An asparagine on an exposed strand marks the middle of this binding site, offering hydrogen bonds amid valine, leucine and isoleucine side chains. The target is hydrogenase maturation factor HypA from Butyrivibrio, and its partner is a 79-residue minibinder. Every structure and binding outcome here is predicted, and none is measured.

Target: MHEMSYISKMVALAIDVAKENNASGVKSITVQIGKTSGVLPYYMHKYFPAAVKGTMLEGAELICEETAVKAMCEECNSEYYPDKNNGYLCPNCGGRKAHIVEGKGVVLKNVVIEDE

Starting binder: NTLLEDYGGGRLYRMFNLLGEAYAVSFPLGGLRTINIFTEKTFDKTFERILSMNLTKKTKRRLRKLRKKAKKVVEKVEQ

The two are predicted to dock like this:
Amino acid sequence: MHEMSYISKMVALAIDVAKENNASGVKSITVQIGKTSGVLPYYMHKYFPAAVKGTMLEGAELICEETAVKAMCEECNSEYYPDKNNGYLCPNCGGRKAHIVEGKGVVLKNVVIEDE
Amino acid sequence: NTLLEDYGGGRLYRMFNLLGEAYAVSFPLGGLRTINIFTEKTFDKTFERILSMNLTKKTKRRLRKLRKKAKKVVEKVEQ
């Protein structure tokens, strides 16, 4: 499952962040999930307990936040949210060529720790 | 990861993640420490969200100072 790979990477990063801040415990982590990522919060939550077992994140809450897709036009370099009602065209120049700059991945957004 | 600035409990870090360069700003809140991770592209959105929280005047002042330093760091072009 792609979610297991992502949750494992997010947990590893969160542990590094917590250690850098001398955490005595971790209360929660927040993962931002792009809507085009193919990653479902349900499976992230399902796999989280196994991914954190035996780590300092054991007992922490997983929070998943989904994010909108943002594109950049390759013709005019404008950023926009693709809209099916206008055929996904760039609203600035009408261009069809674009790439996704936000909402295609899974990223660690926030870690809440208990200070020592 | 590299600590870049420390302003009275507010901290700014440079990080490397799976998708590239990232940063973290951390500060005390409600008896805990919140660590907010961002990139150059999410910099403004992240700090606008943080500064809209119910924070003390002292904490907001420190975060505004961190924001100014962080903006210079994240906008610096690799040479």
């Amino acid at each position: 499952m792609h979610e297991m790979s992502y949750i494992s990477k997010m947990v590893a990063l969160a542990i590094d962040v917590a250690k850098e801040n001398n955490a005595s415990g971790v209360k929660s982590i927040t993962v931002q999930i792009g809507k085009t990522s193919g990653v479902l919060p349900y499976y992230m939550h399902k796999y989280f307990p196994a991914a954190v077992k035996g780590t300092m994140l054991e007992g922490a809450e997983l929070i998943c936040e989904e994010t909108a897709v943002k594109a950049m036009c390759e013709e005019c370099n404008s950023e926009y949210y693709p809209d099916k009602n206008n055929g996904y065209l760039c609203p600035n120049c009408g261009g069809r060529k674009a790439h996704i700059v936000e909402g295609k991945g899974v990223v660690l957004k926030n870690v809440v720790i208990e200070d020592e | 990861n590299t600590l870049l600035e420390d302003y009275g409990g507010g901290r700014l870090y440079r990080m490397f993640n799976l998708l590239g360069e990232a940063y973290a700003v951390s500060f005390p809140l409600g008896g805990l420490r919140t660590i907010n991770i961002f990139t150059e592209k999410t910099f403004d959105k992240t700090f606008e969200r943080i500064l809209s929280m119910n924070l003390t005047k002292k904490t907001k002042r420190r975060l505004r100072k961190l924001r100014k330093k962080a903006k210079k760091v994240v906008e610096k072009v690799e040479q």

The binder's fourth strand pairs with that strand: binder Arg33, Ile35 and Ile37 make backbone hydrogen bonds to target Ile113, Val111 and Lys109. All changes are to the binder, and each trial is compared with the parent sequence, the best design so far.

Trial 1 changes Tyr13 to Ile, Arg33 to Met and Thr34 to Ile. Tyr13 rests against target Glu20 and Asn21, Arg33 forms a salt bridge with target Asp115, and Thr34 hydrogen-bonds to target Asn110. Predicted binding is greatly reduced. Ile34 meets target Val112, but the salt bridge and the hydrogen bonds to Asn110 disappear. Losing these polar links together is a plausible cause.

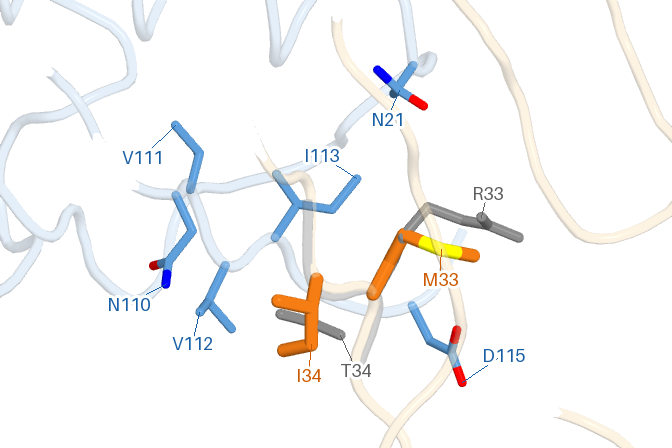
Arg33 to Met and Thr34 to Ile near target Asn110 and Asp115, with old side chains gray, new ones orange and target residues blue. Dashes in these pictures mark polar contacts in a single prediction; the discussion ignores those that don't recur across predictions.

Trial 2 changes Tyr13 to Gln, Arg33 to Glu and Ile37 to Arg. Ile37 lies against target Leu108 and Lys109. These changes presumably make the binder far inferior to the parent sequence in modelled binding. No reliable pose emerges. An acid near target Asp115 and a charge replacing nonpolar packing are both suspects.

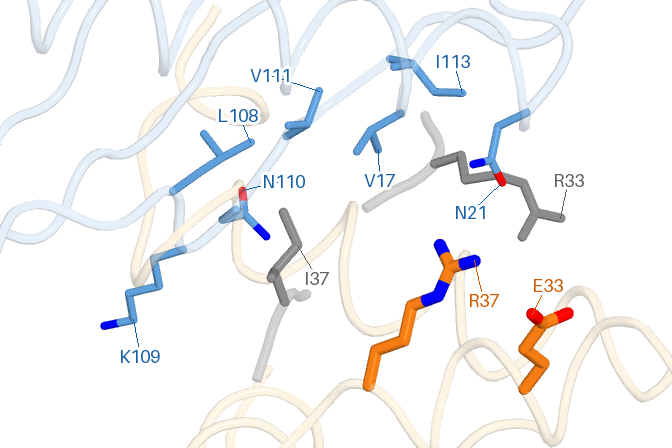
Arg33 to Glu and Ile37 to Arg, overlaid on the parent pose, near target Leu108 and Ile113.

Trial 3 changes Leu32 to Lys and Asn36 to Tyr. Leu32 touches target Lys27, Val112 and Glu114, while Asn36 hydrogen-bonds to target Asn110. The binder is expected to bind less tightly. Lys32 gains a salt bridge to Glu114 and Tyr36 leans on target Lys109 and Asn110, but this apparently cannot repay the hydrogen bonds that Asn110 loses.

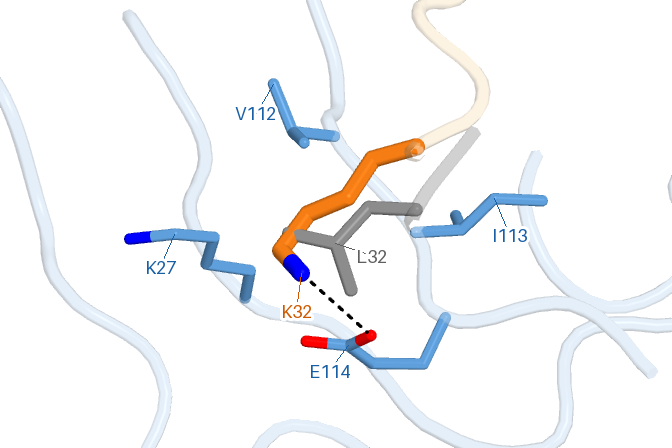
Leu32 to Lys near target Lys27, Val112 and Glu114.

Trial 4 changes Leu32 to Ile and Arg33 to Gln, which together cover target Val112 through Asp115. Computed binding strength seems far lower than for the parent sequence. The binder cannot be placed with confidence, so the lost positive charge is only a possible explanation.

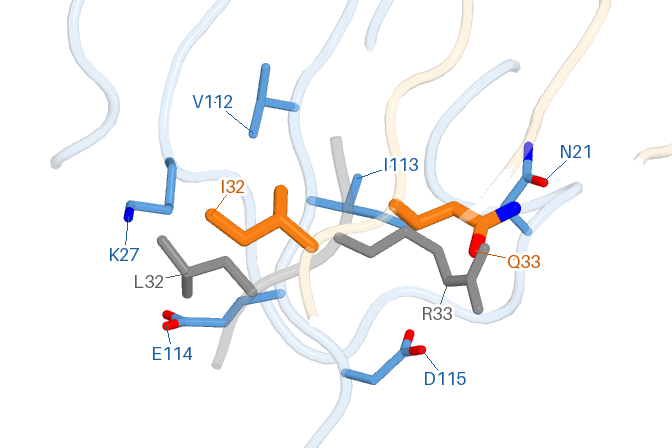
Leu32 to Ile and Arg33 to Gln near target Val112 and Asp115.

Trial 5 changes Arg11 to Gln and Arg33 to Glu. Arg11 only grazes target Asn21, whereas Arg33 pairs with target Asp115. Seemingly, predicted affinity is much lower. Again the pose is uncertain, though turning an attracting charge into a repelling one probably contributes.

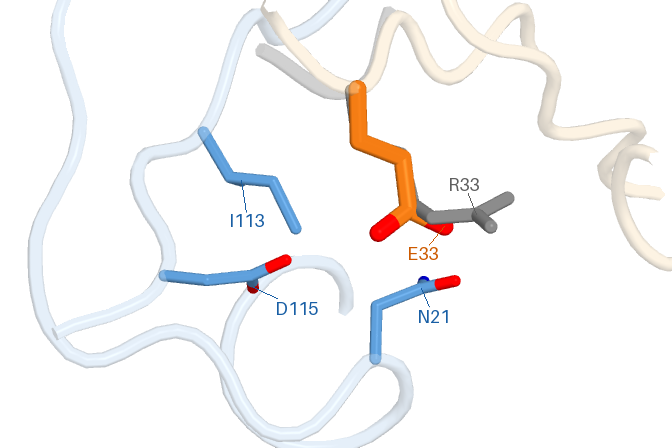
Arg33 to Glu near target Ile113 and Asp115.

Trial 6 changes Thr34 to His and Lys41 to Arg. Thr34 bonds to target Asn110, and Lys41, in a loop, brushes target Val101. The predicted call: better, and both changes are carried forward. His34 rests on target Val112. Arg41, although near target Lys70, forms a salt bridge with target Glu79 and a hydrogen bond to the Val101 backbone. Arginine's broad donor group may help, but neither change is tested alone.

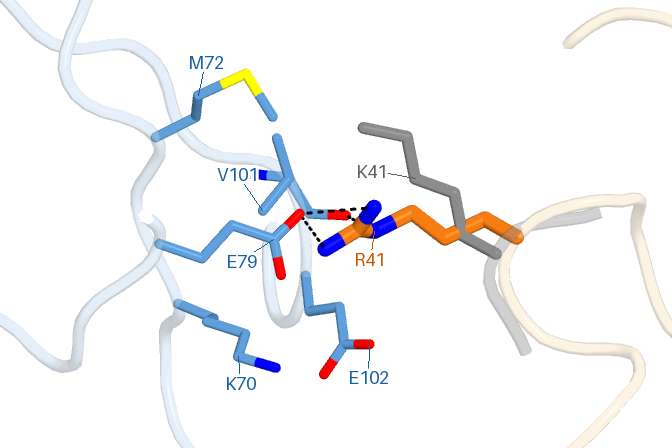
Lys41 to Arg near target Lys70, Glu79 and Val101.

Trial 7 changes Asn1 to Glu, Arg33 to Pro and Arg41 to Asn. Asn1 touches target Glu20, and the arginines pair with target Asp115 and Glu79. Modelled binding is sharply reduced. Both salt bridges vanish, and Asn41 finds no lasting partner. Pro33 keeps a backbone bond to target Ile113, but proline lacks an amide hydrogen and probably suits a paired strand poorly.

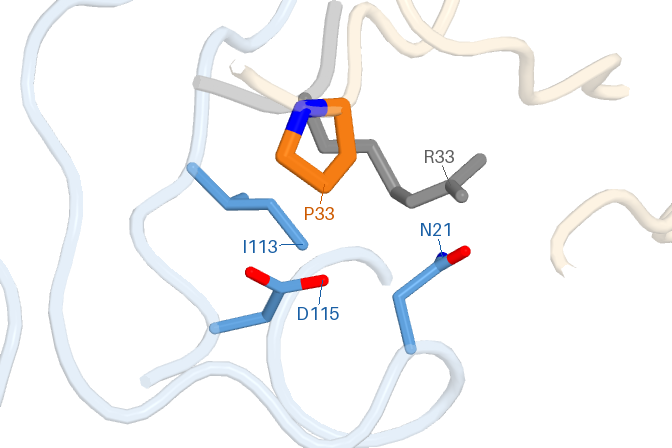
Arg33 to Pro near target Ile113 and Asp115.

Trial 8 changes Arg11 to Ala, Ile35 to Gln and Arg49 to Lys. Arg11 is peripheral, Ile35 nestles among target Val17, Asn21, Val111 and Ile113, and Arg49 pairs with target Glu65. In predicted binding, the variant is far inferior to the parent sequence. No dependable pose results; a polar amide in that largely nonpolar pocket is the likeliest problem.

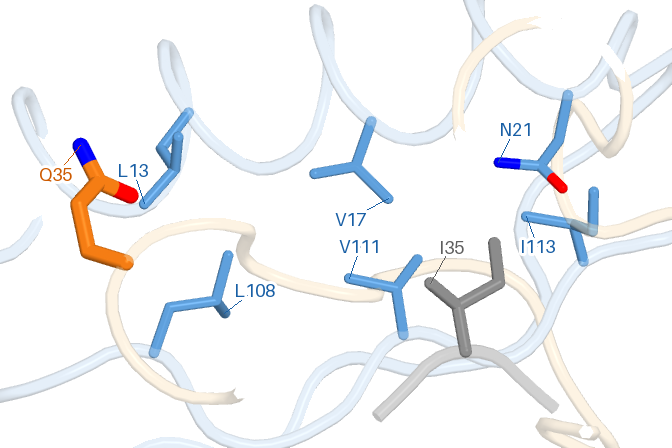
Ile35 to Gln, overlaid on the parent pose, near target Val17, Val111 and Ile113.

Trial 9 changes Arg41 to Ser and Leu63 to Ile. Arg41 reaches target Glu79 and Val101, while Leu63 lies off the interface. The binder is expected to bind about as tightly, so the parent sequence stays. Ser41 keeps the Val101 backbone bond, and binder Thr42 meets target Glu102. Less repulsion from target Lys70 may offset the lost salt bridge.

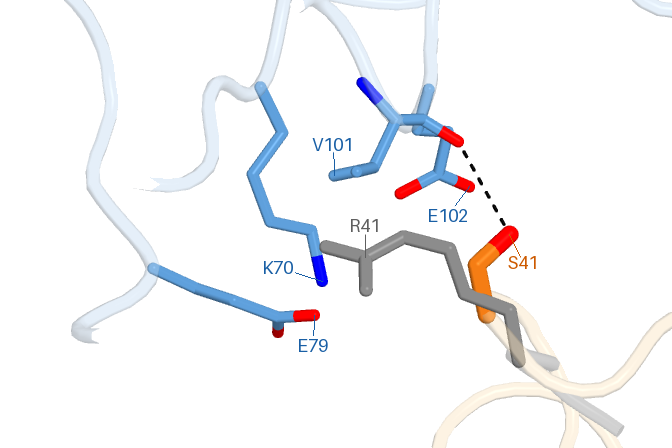
Arg41 to Ser near target Glu79 and Val101.

Trial 10 changes Arg11 to His, Arg41 to Met and Lys45 to Asp. Arg11 skims target Asn21, while Arg41 and Lys45 pair with target Glu79 and Glu102. Computed binding strength seems much lower. The binder shifts, Asp45 hydrogen-bonds to target His99, and binder Ile35 leaves target Val111. Giving up both salt bridges may unsettle the pose.

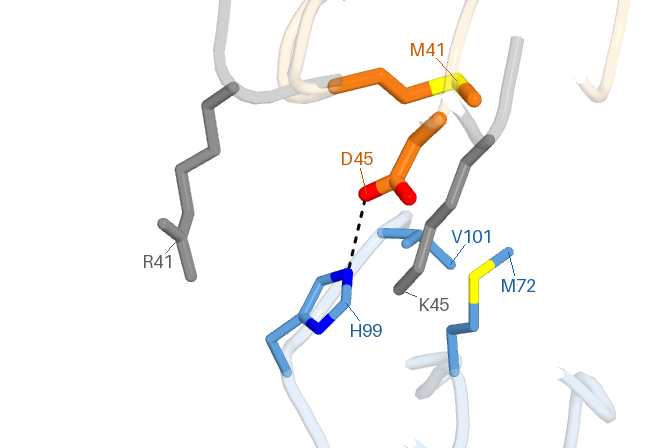
Arg41 to Met and Lys45 to Asp near target Met72, His99 and Val101, with the parent overlaid on the new pose.

Trial 11 changes Tyr13 to Ile, Asn36 to Tyr and Arg41 to Lys. The old residues hydrogen-bond to target Asn21, Asn110 and Val101, respectively. Predicted affinity is seemingly the same, and nothing is kept. Those bonds go, but Tyr36 still rests on Asn110, and a new hydrogen bond from binder Thr46 to target Lys109 may compensate.

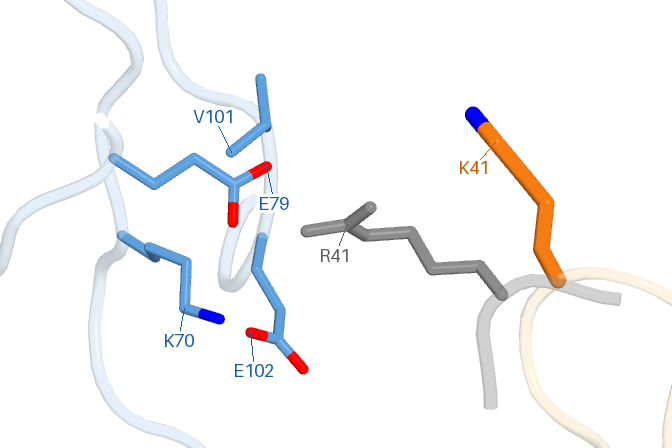
Arg41 to Lys near target Glu79 and Val101.

Trial 12 changes Met15 to Phe and Leu18 to Pro. In this parent sequence, Met15 scarcely reaches target Leu13 and Val17, and Leu18 has no stable contact. The computed call: no real difference, and neither is kept. Neither new residue engages the target, which probably explains the tolerance.

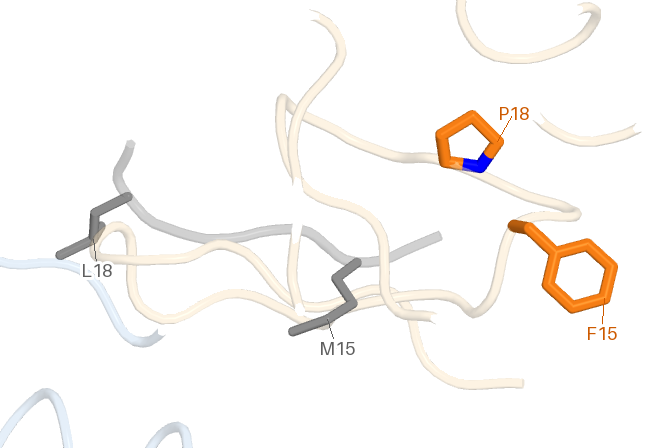
Met15 to Phe and Leu18 to Pro, with the parent overlaid on the new pose.

Trial 13 changes Arg33 to Trp, His34 to Val and Lys45 to Arg, which respectively contact target Asp115, Val112 and Glu102. Predicted binding is roughly unchanged, so the parent sequence stands. Val34 and Arg45 keep those partners. Trp33 lies on target Ile113 and hydrogen-bonds to Asp115, suggesting that a neutral donor can serve here, although a new salt bridge from binder Arg11 to target Glu20 may also help.

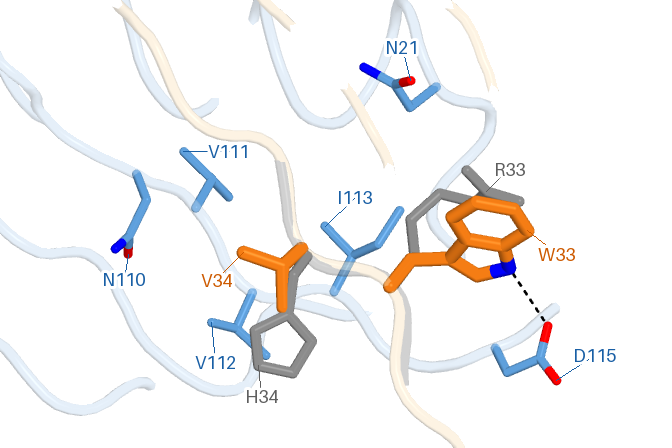
Arg33 to Trp and His34 to Val near target Val112, Ile113 and Asp115.

Trial 14 changes Tyr13 to Leu and Ile37 to Val. Tyr13 contacts target Glu20 and Asn21, and Ile37 target Leu108. The pair presumably makes modelled binding far inferior. Leu13 of the binder loses Asn21, Val37 keeps its contacts, and binder Arg41 loses its salt bridge. Since position 13 tolerates Ile in trial 11, thinner packing at 37 is suspect, but the contacts hardly explain so large a drop.

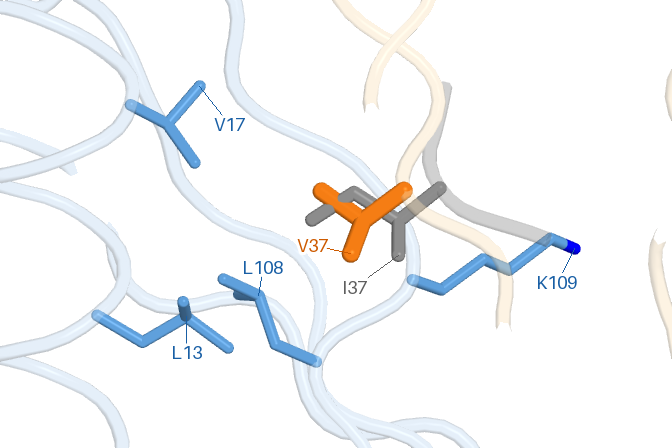
Ile37 to Val near target Leu108 and Lys109.

Trial 15 changes Tyr13 to Phe, Leu32 to Val and Arg49 to Val. Tyr13 bonds to target Asn21, Leu32 touches target Val112 and Glu114, and Arg49 pairs with target Glu65 while close to target Lys109. The binder is expected to bind more tightly, and all three are carried forward. Phe13 still meets Asn21, Val32 touches target Lys27 and Val112, and Val49 leaves the interface. Binder Asn17 now engages target Val107 and the Leu108 backbone. Relieving repulsion near Lys109 may allow this fit.

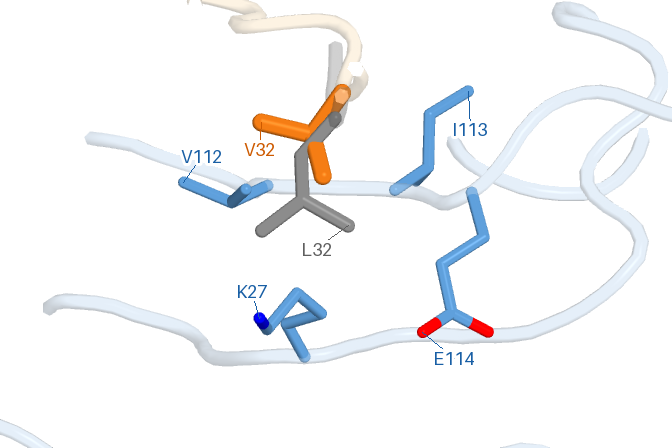
Leu32 to Val near target Lys27 and Val112.

Trial 16 changes Phe16 to Arg, Leu19 to Glu and Arg41 to His. Phe16 grazes target Leu13, Leu19 lies on target Gly105 and Val107, and Arg41 pairs with target Glu79 and Glu102. Computed binding strength seems higher, making this the parent sequence. Arg16 stays marginal, and Glu19 hydrogen-bonds to the Gly105 backbone. His41 fits against target Met72 and Val101, bonding to Glu79 and, through its own backbone, to target Lys70. Either loop could supply the gain.

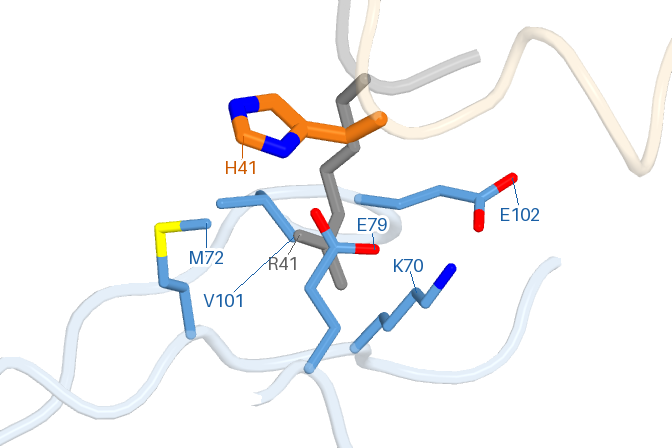
Arg41 to His near target Lys70, Met72 and Glu79.

Trial 17 changes Asn1 to Tyr and Asn17 to Leu. Asn1 brushes target Glu20, and Asn17 bonds to the backbone of target Leu108. Predicted affinity is seemingly far lower. Tyr1 spreads over target Asp16, Val17 and Glu20, but Leu17 abandons target Val107 and Leu108, probably because its side chain cannot hydrogen-bond.

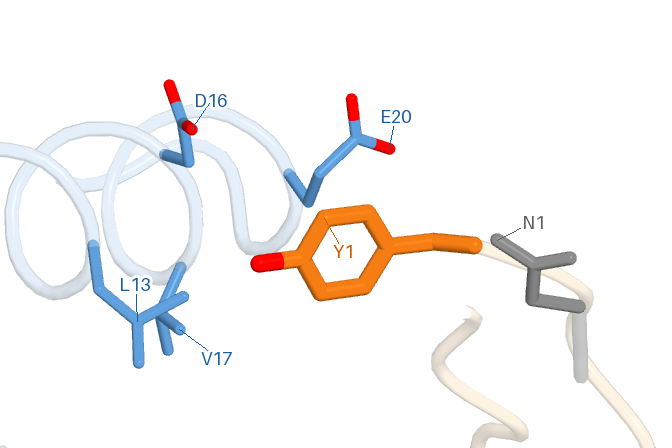
Asn1 to Tyr near target Asp16, Val17 and Glu20.

Trial 18 changes Glu19 to Ile, Arg33 to Val and Ile35 to Met. Glu19 bonds to target Gly105, Arg33 pairs with target Asp115, and Ile35 fills the pocket between target helix and strand. The predicted call: much worse. Both polar links go, and Met35 misses target Asn21 and Ile113. Any of these losses could matter.

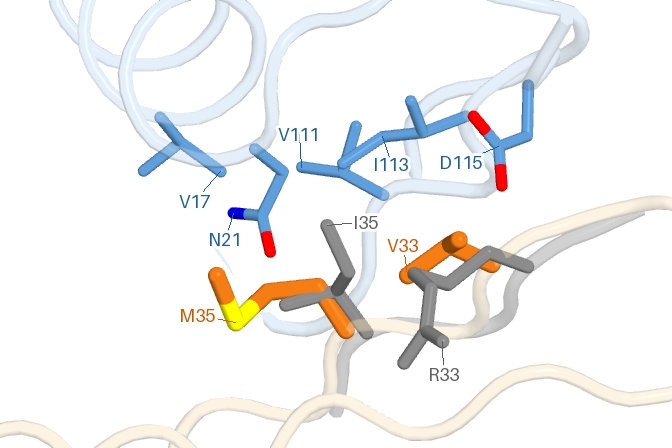
Arg33 to Val and Ile35 to Met near target Val17, Ile113 and Asp115.

Trial 19 changes Glu19 to Lys and Lys45 to Leu, the partners of target Gly105 and Glu102. Modelled binding is greatly reduced. Neither replacement holds a contact, and binder Asn17 loses target Val107 and Leu108, suggesting that the disturbance spreads.

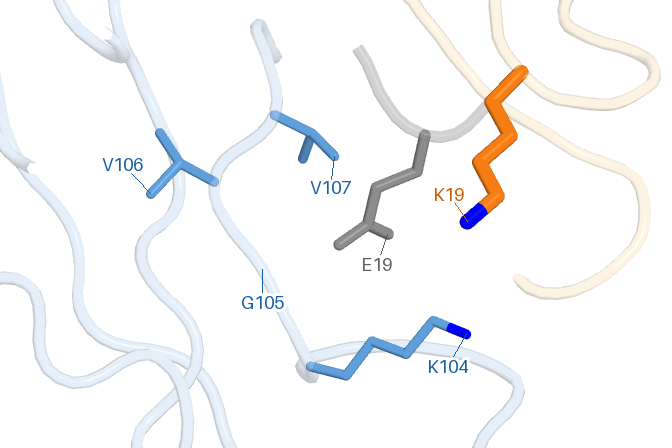
Glu19 to Lys near target Lys104, Gly105 and Val107.

The best design is that of trial 16, predicted to bind far better than the start. It carries Phe13, Arg16, Glu19, Val32, His34, His41 and Val49.

Final binder: NTLLEDYGGGRLFRMRNLEGEAYAVSFPLGGVRHINIFTEHTFDKTFEVILSMNLTKKTKRRLRKLRKKAKKVVEKVEQ

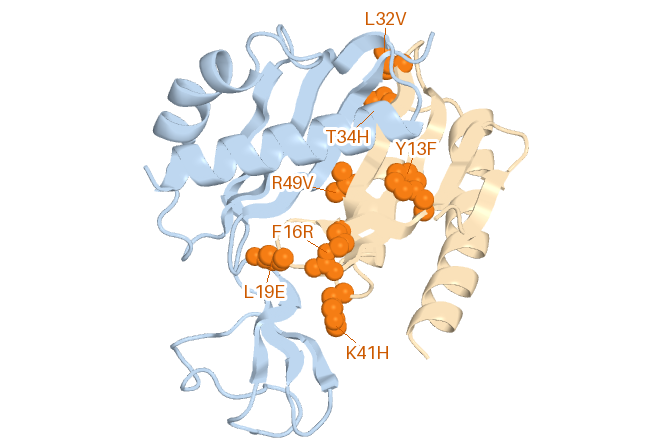
The final complex, with the target pale blue, the binder pale orange and side chains that differ from the start as orange spheres.

The predictions favor a binder strand paired with target Lys109 through Ile113, with isoleucine at binder positions 35 and 37 for nonpolar packing and a donor at 33, arginine or perhaps tryptophan, for target Asp115. Around this core, they favor Asn17 and Glu19 bonding to target backbone, a hydrogen-bonding residue such as histidine at the fairly tolerant position 41, and a positive charge at 45 facing target Glu102. They disfavor acid or proline at 33, polar residues at 35 or 37, and stripping target Asn110 of its hydrogen bonds. Because the changes come in groups, each preference remains an inference.